Student: The target is the protein-export chaperone SecB, with this sequence: MNKIKQGAFQISSIEIKKFNFEQNPEIKEGDIDKFEFSRTIGAIAQKKDNKEKDKFLVQLDLNIKANNNNKKNIYNISTSIVSLIEFEVKDEQNEFLLNNAVAIMFSYLRPMIAQITMLSGFPPYHLQPVSFEEFKVKIINEK

The starting binder is this nanobody: QVQLVESGGGLVQPGRSLRLSCAASGYFGDIMYAAWYRQAPGKQRELVASILIDGSTYYADSVKGRFTISRDNGKNTVYLQMNSLKPEDTAVYYCNVFSDGYWGQGTQVTVSS

In silico complex, binder last:
Amino acid sequence: MNKIKQGAFQISSIEIKKFNFEQNPEIKEGDIDKFEFSRTIGAIAQKKDNKEKDKFLVQLDLNIKANNNNKKNIYNISTSIVSLIEFEVKDEQNEFLLNNAVAIMFSYLRPMIAQITMLSGFPPYHLQPVSFEEFKVKIINEK
Amino acid sequence: QVQLVESGGGLVQPGRSLRLSCAASGYFGDIMYAAWYRQAPGKQRELVASILIDGSTYYADSVKGRFTISRDNGKNTVYLQMNSLKPEDTAVYYCNVFSDGYWGQGTQVTVSS
């Protein structure tokens, strides 16, 4: 048994389609204290081909809202990252492996968010671990 | 905590039009993905239309050319324009603005002569 197994798919492209960071223009020095974070995360896939290969265009959306203890919004982050995921062998089970692709796509966002928050004069925000084990990626053009 | 409220449904005659709206309260940032689903009595929920970050759209074959999905990030709202309605379009319609399992109560569309 191999120690390292090559993945069932390859990422043939990865593009950040949106990365928006906005600070509240009315924040004051006293507003920067403990933060409460909210986030939403979702992923969808468009199946591109039903021939020799399985190809999926996968979009991962992530939004983050930082509020202080007084519920004042301090900053918001909106991101969307899109990848073309290709499976070498056509298999009806391939769509259940897209959560693994989403986990990889999520990993590109983690350091970027930490860096932009830190360079913006805030404590770096480290994305909390997300279990993609039960994460479902909806296929939007297959019924 | 995102709450989805669909509206704009009703009883209409075949061939008429309806415009559905979906307000996504508690959702923050731009709507980057949006979809409409429908569920007829005794049937499973099916995807009707979706729109992606780049503006590309998908439509079920049964509604292609008649329905148009759109979004207005200034109003945090998603729309479904339904033209040339048919009795088989009768269903409860649900919106979704991200891929997890949050659903509103839906809005009933009934197409009957």
């Amino acid at each position: 048994m191999n120690k390292i197994k090559q993945g069932a798919f390859q990422i043939s492209s990865i593009e950040i389609k949106k990365f928006n960071f906005e600070q509240n223009p009315e924040i004051k020095e006293g507003d920067i204290d403990k933060f409460e974070f909210s986030r939403t995360i979702g992923a969808i896939a468009q199946k591109k081909d039903n021939k020799e290969k399985d190809k999926f265009l996968v979009q991962l959306d992530l939004n983050i809202k930082a509020n202080n203890n007084n519920k004042k919004n301090i900053y918001n982050i909106s991101t969307s990252i899109v990848s073309l995921i290709e499976f070498e062998v056509k298999d009806e089970q391939n769509e259940f492996l897209l959560n693994n692709a989403v986990a990889i796509m999520f990993s590109y966002l983690r350091p970027m968010i930490a860096q932009i928050t830190m360079l913006s004069g805030f404590p770096p925000y480290h994305l909390q671990p997300v279990s993609f084990e039960e994460f479902k990626v909806k296929i939007i053009n297959e019924k | 905590q995102v709450q989805l409220v669909e509206s704009g449904g009703g009883l209409v005659q075949p061939g008429r039009s309806l415009r559905l709206s979906c307000a996504a309260s508690g959702y923050f940032g731009d709507i980057m993905y949006a979809a409409w689903y429908r569920q007829a009595p005794g049937k499973q929920r099916e995807l009707v239309a979706s729109i992606l970050i780049d503006g590309s759209t998908y439509y079920a074959d049964s509604v292609k050319g008649r329905f148009t999905i759109s979004r207005d990030n200034g109003k945090n709202t998603v729309y479904l324009q339904m033209n040339s309605l048919k009795p088989e379009d009768t269903a409860v319609y649900y919106c979704n603005v991200f891929s997890d399992g949050y659903w509103g109560q839906g809005t009933q569309v009934t197409v009957s002569s």

Where do they meet?

Tutor: Mostly along the target's strands. In the binder's CDR1 loop, F28 lies against target T40, N63 and K65, D30 forms a salt bridge with target K18, and M32 sits among target K18, D61, T79 and S80. CDR2 reaches target K17, I44, Q59 and I140, while CDR3 meets target G42 and A43. Numbering runs sequentially along each chain, without an antibody scheme. All the structures and binding effects here are computed, and none is measured.

Student: What does S99→A in CDR3 do?

Tutor: It ranks better and becomes the parent, the design that further substitutions build on. Serine touches target G42 and hydrogen-bonds to the backbone of A43. Alanine gives up that bond but rests against target G42, A43 and I44, so a small nonpolar group seems to suit this patch.

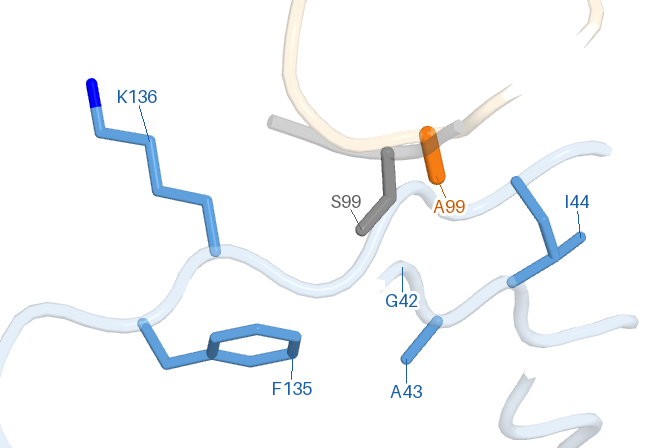
S99→A near target G42, A43 and I44, with the old side chain gray, the new one orange and target residues blue. Here and below, any dashes link polar atoms that lie close in one sampled model; a bond that most other predictions lack is treated as absent in the text.

Student: And Y27→T in CDR1?

Tutor: Predicted binding is stronger, so the parent takes T27 too. Tyrosine has no lasting target contact, whereas threonine meets target K65. Binder F28 leaves that lysine, and binder M32 gains target S78. The smaller residue may let the loop settle differently.

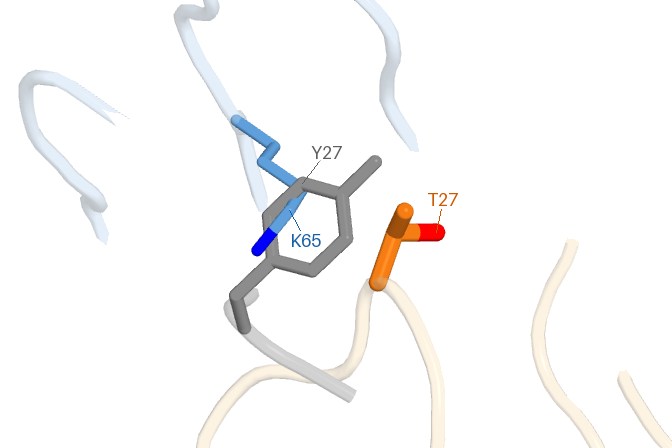
Y27→T beside target K65, with the old binder overlaid on the new pose.

Student: How does L52→W in CDR2 fare?

Tutor: It scores far below the parent. Leucine lies against target I44, a natural hydrophobic pairing. With tryptophan the binder cannot be placed reliably, so crowding by the large ring is only a guess.

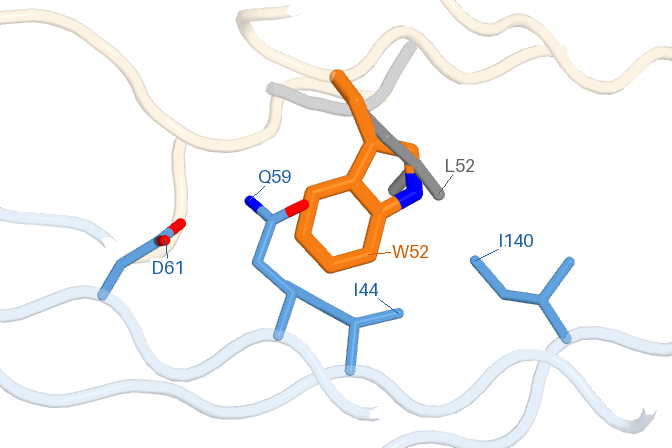
L52→W overlaid on the parent's pose, near target I44, Q59 and I140.

Student: What about M32→H in CDR1?

Tutor: That is expected to reduce affinity greatly. Methionine fits among target K18, D61, S78, T79 and S80, and its backbone hydrogen-bonds to target Q59. The variant has no trustworthy pose, but a rigid, polar ring plausibly cannot follow methionine's flexible path.

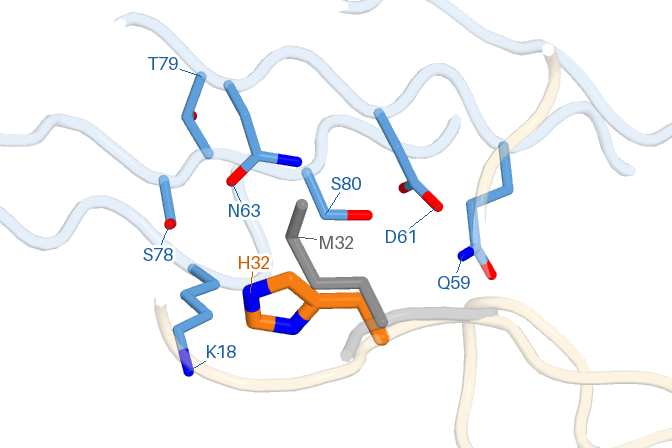
M32→H overlaid on the parent's pose, among target K18, D61 and S78 to S80.

Student: The next step is Y58→N in CDR2. What happens?

Tutor: It ranks worse. Tyrosine's contact with target I140 gives way to contact with target E142 and a hydrogen bond to its backbone. The pose also shifts, separating binder D30 from target K18 and binder T27 from target K65, so the cost cannot be assigned to any single contact.

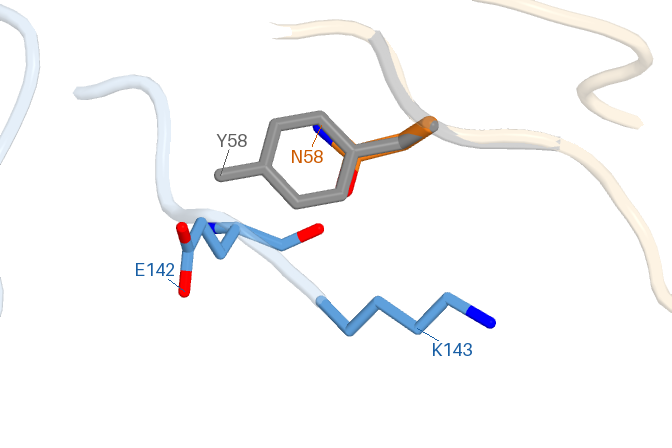
Y58→N near target E142 and K143, with the old binder overlaid on the new pose.

Student: And M32→N?

Tutor: Predicted binding is much weaker. Asparagine hydrogen-bonds to target K18 and keeps the backbone bond to Q59, but loses methionine's packing against target S78 and T79. Together with histidine, this suggests that the site prefers a long, flexible, nonpolar chain.

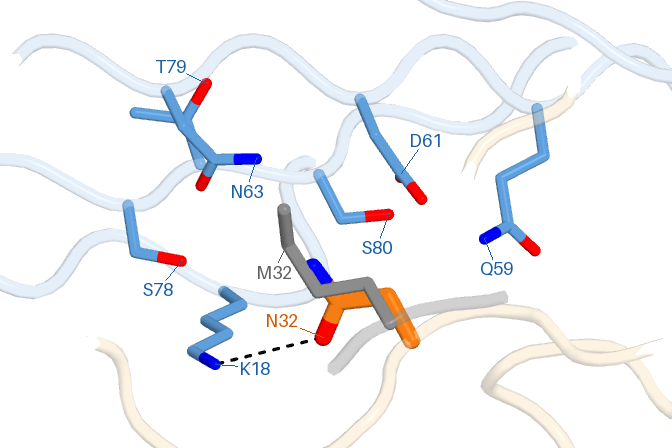
M32→N among target K18, Q59, D61 and S78 to S80.

Student: What does L52→I do?

Tutor: It ranks far worse. Leucine's contact with target I44 has no dependable counterpart to inspect, because the variant's placement is uncertain. Isoleucine is the same size but branches nearer the backbone, so shape probably matters as well as hydrophobicity.

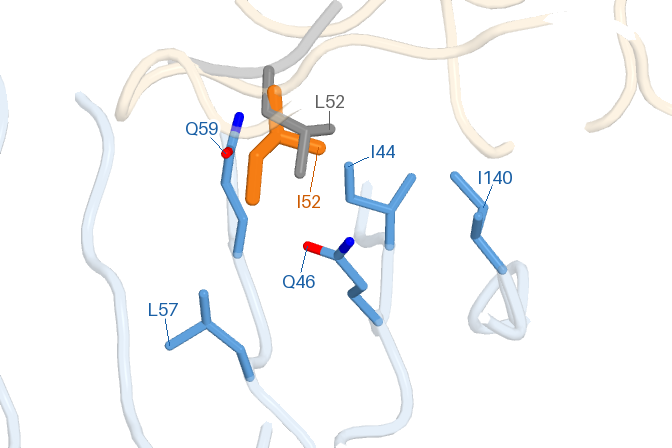
L52→I near target I44, Q46 and Q59.

Student: How about D100→G in CDR3?

Tutor: This scores far below the parent. Aspartate only grazes target K136, and the glycine variant yields no reliable pose. The contacts do not explain the drop, though glycine might loosen the loop.

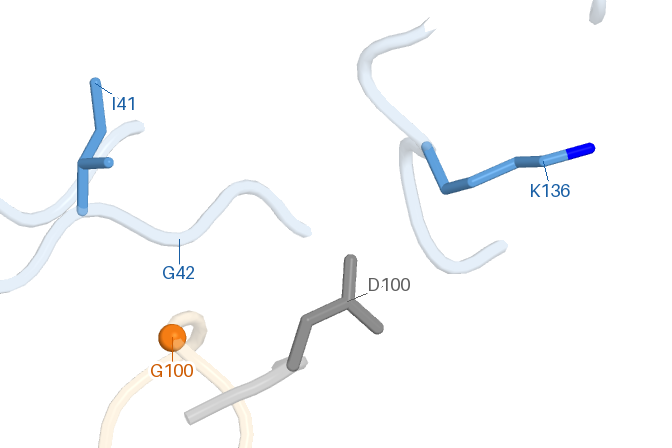
D100→G overlaid on the parent's pose, near target I41, G42 and K136.

Student: And I53→H in CDR2?

Tutor: It is expected to reduce affinity sharply. Isoleucine nestles against target K17, K18, Q59 and S80, with a backbone hydrogen bond to Q59. Histidine leaves the binding arrangement unresolved. Its polar ring may be a poor match for the hydrocarbon stems of those lysines.

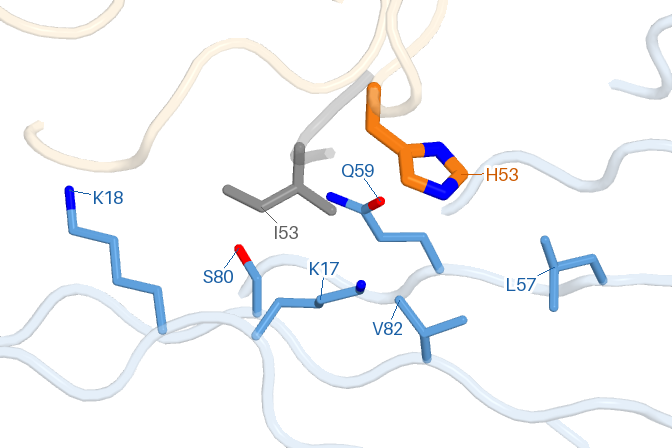
I53→H among target K17, K18, Q59 and S80.

Student: What comes of Y58→Q?

Tutor: It ranks about level, and the parent keeps tyrosine. Glutamine trades contact with target I140 for a hydrogen bond to the backbone of target N141. As the pose shifts, binder D30 loses its salt bridge, but its backbone bonds to target Q59 and S80. Those gains may offset losses that the asparagine variant also suffers.

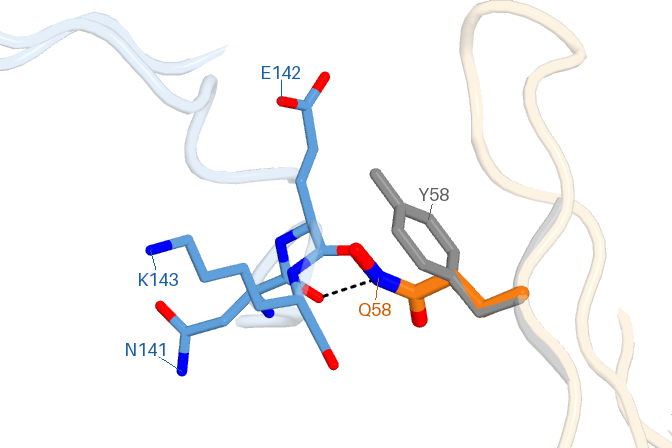
Y58→Q near target N141, E142 and K143, with the old binder overlaid on the new pose.

Student: And D30→T in CDR1?

Tutor: Predicted binding is essentially unchanged, so D30 stays. Threonine cannot form the salt bridge to target K18 but still touches it. In a shifted pose, its backbone bonds to target Q59 and S80 instead of S78. The charge appears dispensable when other contacts compensate.

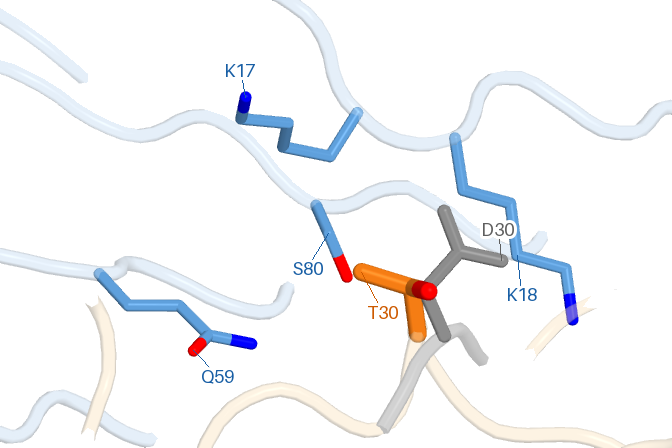
D30→T near target K18, Q59 and S80, with the old binder overlaid on the new pose.

Student: What about its neighbour, G29→F?

Tutor: That is expected to enhance affinity greatly, and it joins A99 and T27 in the parent. Glycine merely brushes target N63 and S78, while phenylalanine lies against N63. Binder F28 also gains target E22, and binder Y102 hydrogen-bonds to target T40. The ring probably fills space that glycine leaves empty.

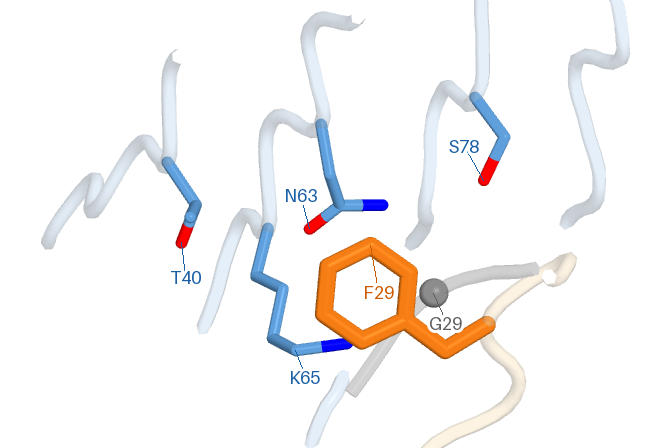
G29→F near target T40, N63, K65 and S78.

Student: How does L52→W fare on this parent?

Tutor: Again it ranks far worse. Tryptophan keeps leucine's contacts with target I44, Q46 and Q59 and adds A45. However, binder F28 loses target E22, binder D30 its hydrogen bond to target N20, and binder M32 its contact with target S78. Extra bulk here seems to disturb the seating of CDR1.

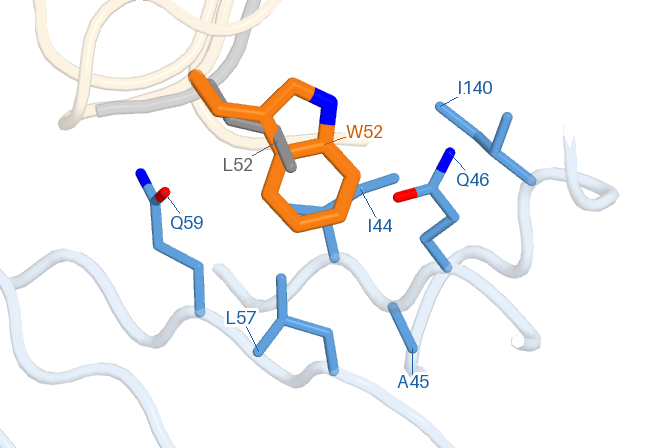
L52→W beside target I44, A45, Q46 and Q59.

Student: And F29→V?

Tutor: Predicted binding is far weaker. Valine loses the ring's contact with target N63 and finds no stable replacement. Binder F98 also loses target D61 and L62, and binder Y102 its bond to target T40. Like glycine, valine seems too small to fill the space and support those CDR3 contacts.

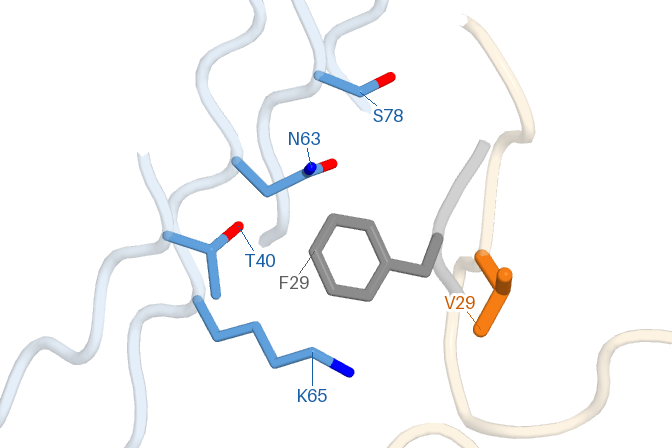
F29→V near target T40, N63, K65 and S78.

Student: What does G101→D in CDR3 do?

Tutor: It scores below the parent. Glycine skims target T40, and aspartate only skims T40 and I41. Binder D100 even gains a salt bridge with target K138, so the contacts leave this result unexplained. The loop may need glycine's backbone freedom.

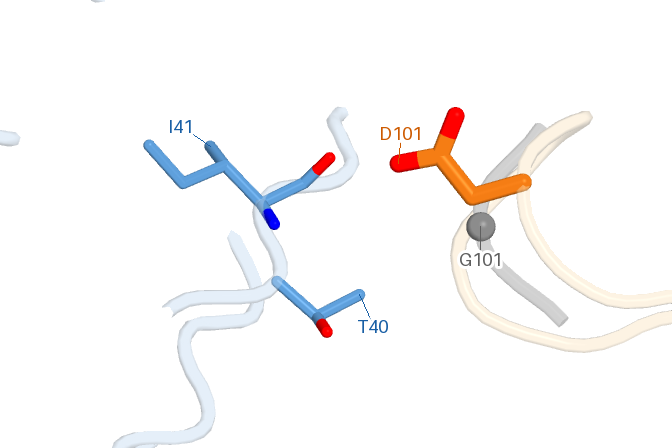
G101→D beside target T40 and I41.

Student: How about F28→N in CDR1?

Tutor: It scores about even with the parent, which retains F28. Phenylalanine leans on target E22, whereas asparagine meets target N76. An aromatic ring appears optional here.

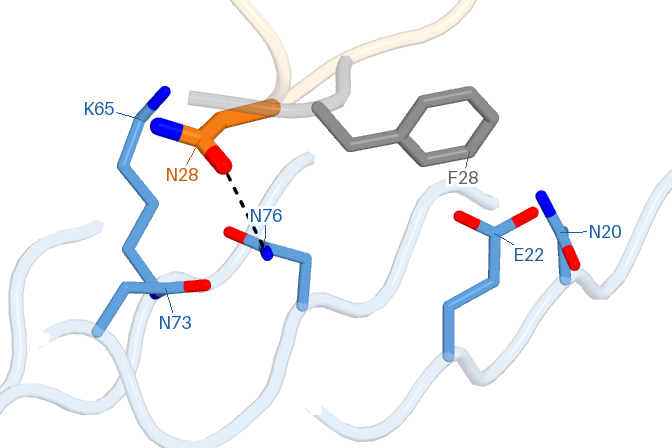
F28→N near target N20, E22 and N76.

Student: And F98→N in CDR3?

Tutor: This substitution is expected to reduce affinity. Phenylalanine spans target T40, I41, D61, L62 and N63. Asparagine offers a hydrogen bond to N63 instead, while binder Y102 loses its bond to target T40. The new bond apparently cannot repay the loss of broad packing across the strands.

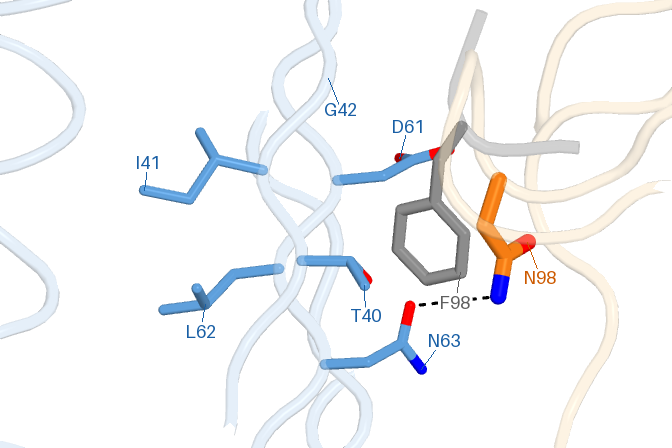
F98→N among target T40, I41 and D61 to N63.

Student: What happens with D100→N?

Tutor: It ranks far worse. Aspartate has no persistent target contact in this parent, and asparagine makes only glancing ones, around target G42 and K136. Again the contacts give no explanation. Since glycine and asparagine both remove a negative charge, that charge may matter, perhaps for loop shape or for attraction to nearby target lysines.

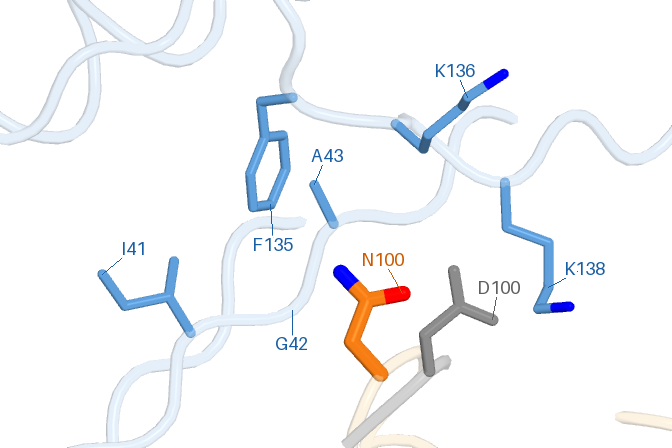
D100→N near target G42, K136 and K138.

Student: Which design is best overall?

Tutor: The one carrying S99→A, Y27→T and G29→F, which ranks far better than the start and has a confidently predicted interface. Its sequence is: QVQLVESGGGLVQPGRSLRLSCAASGTFFDIMYAAWYRQAPGKQRELVASILIDGSTYYADSVKGRFTISRDNGKNTVYLQMNSLKPEDTAVYYCNVFADGYWGQGTQVTVSS

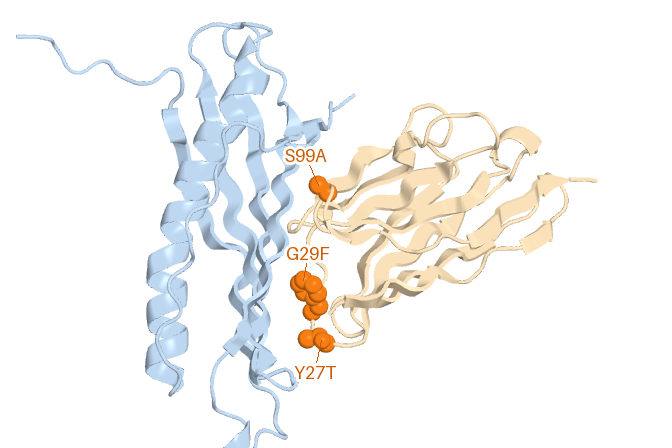
The whole final complex, with the target pale blue, the binder pale orange and side chains that differ from the start as orange spheres.

Student: So what does this target want from a binder?

Tutor: The predictions favor well-fitted nonpolar side chains laid across its strands, even where the target residues are polar. In CDR1, that means a large ring at 29 against target N63, and flexible methionine at 32 among target K18, D61 and S78 to S80. In CDR2, it means leucine at 52 beside target I44 and isoleucine at 53 beside target K17 and K18. In CDR3, phenylalanine at 98 covers a broad patch, and alanine is preferred to serine at 99.

They also favor binder T27, D100 and G101, although none has a steady target contact in the final model. Binder positions 28, 30 and 58 allow some freedom, accepting asparagine, threonine and glutamine respectively, though asparagine at 58 ranks worse.

The predictions argue against polar replacements at binder positions 32, 53 and 98, a small residue at 29, extra bulk or altered branching at 52, loss of the charge at 100, and aspartate at 101. In these models, a new hydrogen bond often fails to make up for lost packing.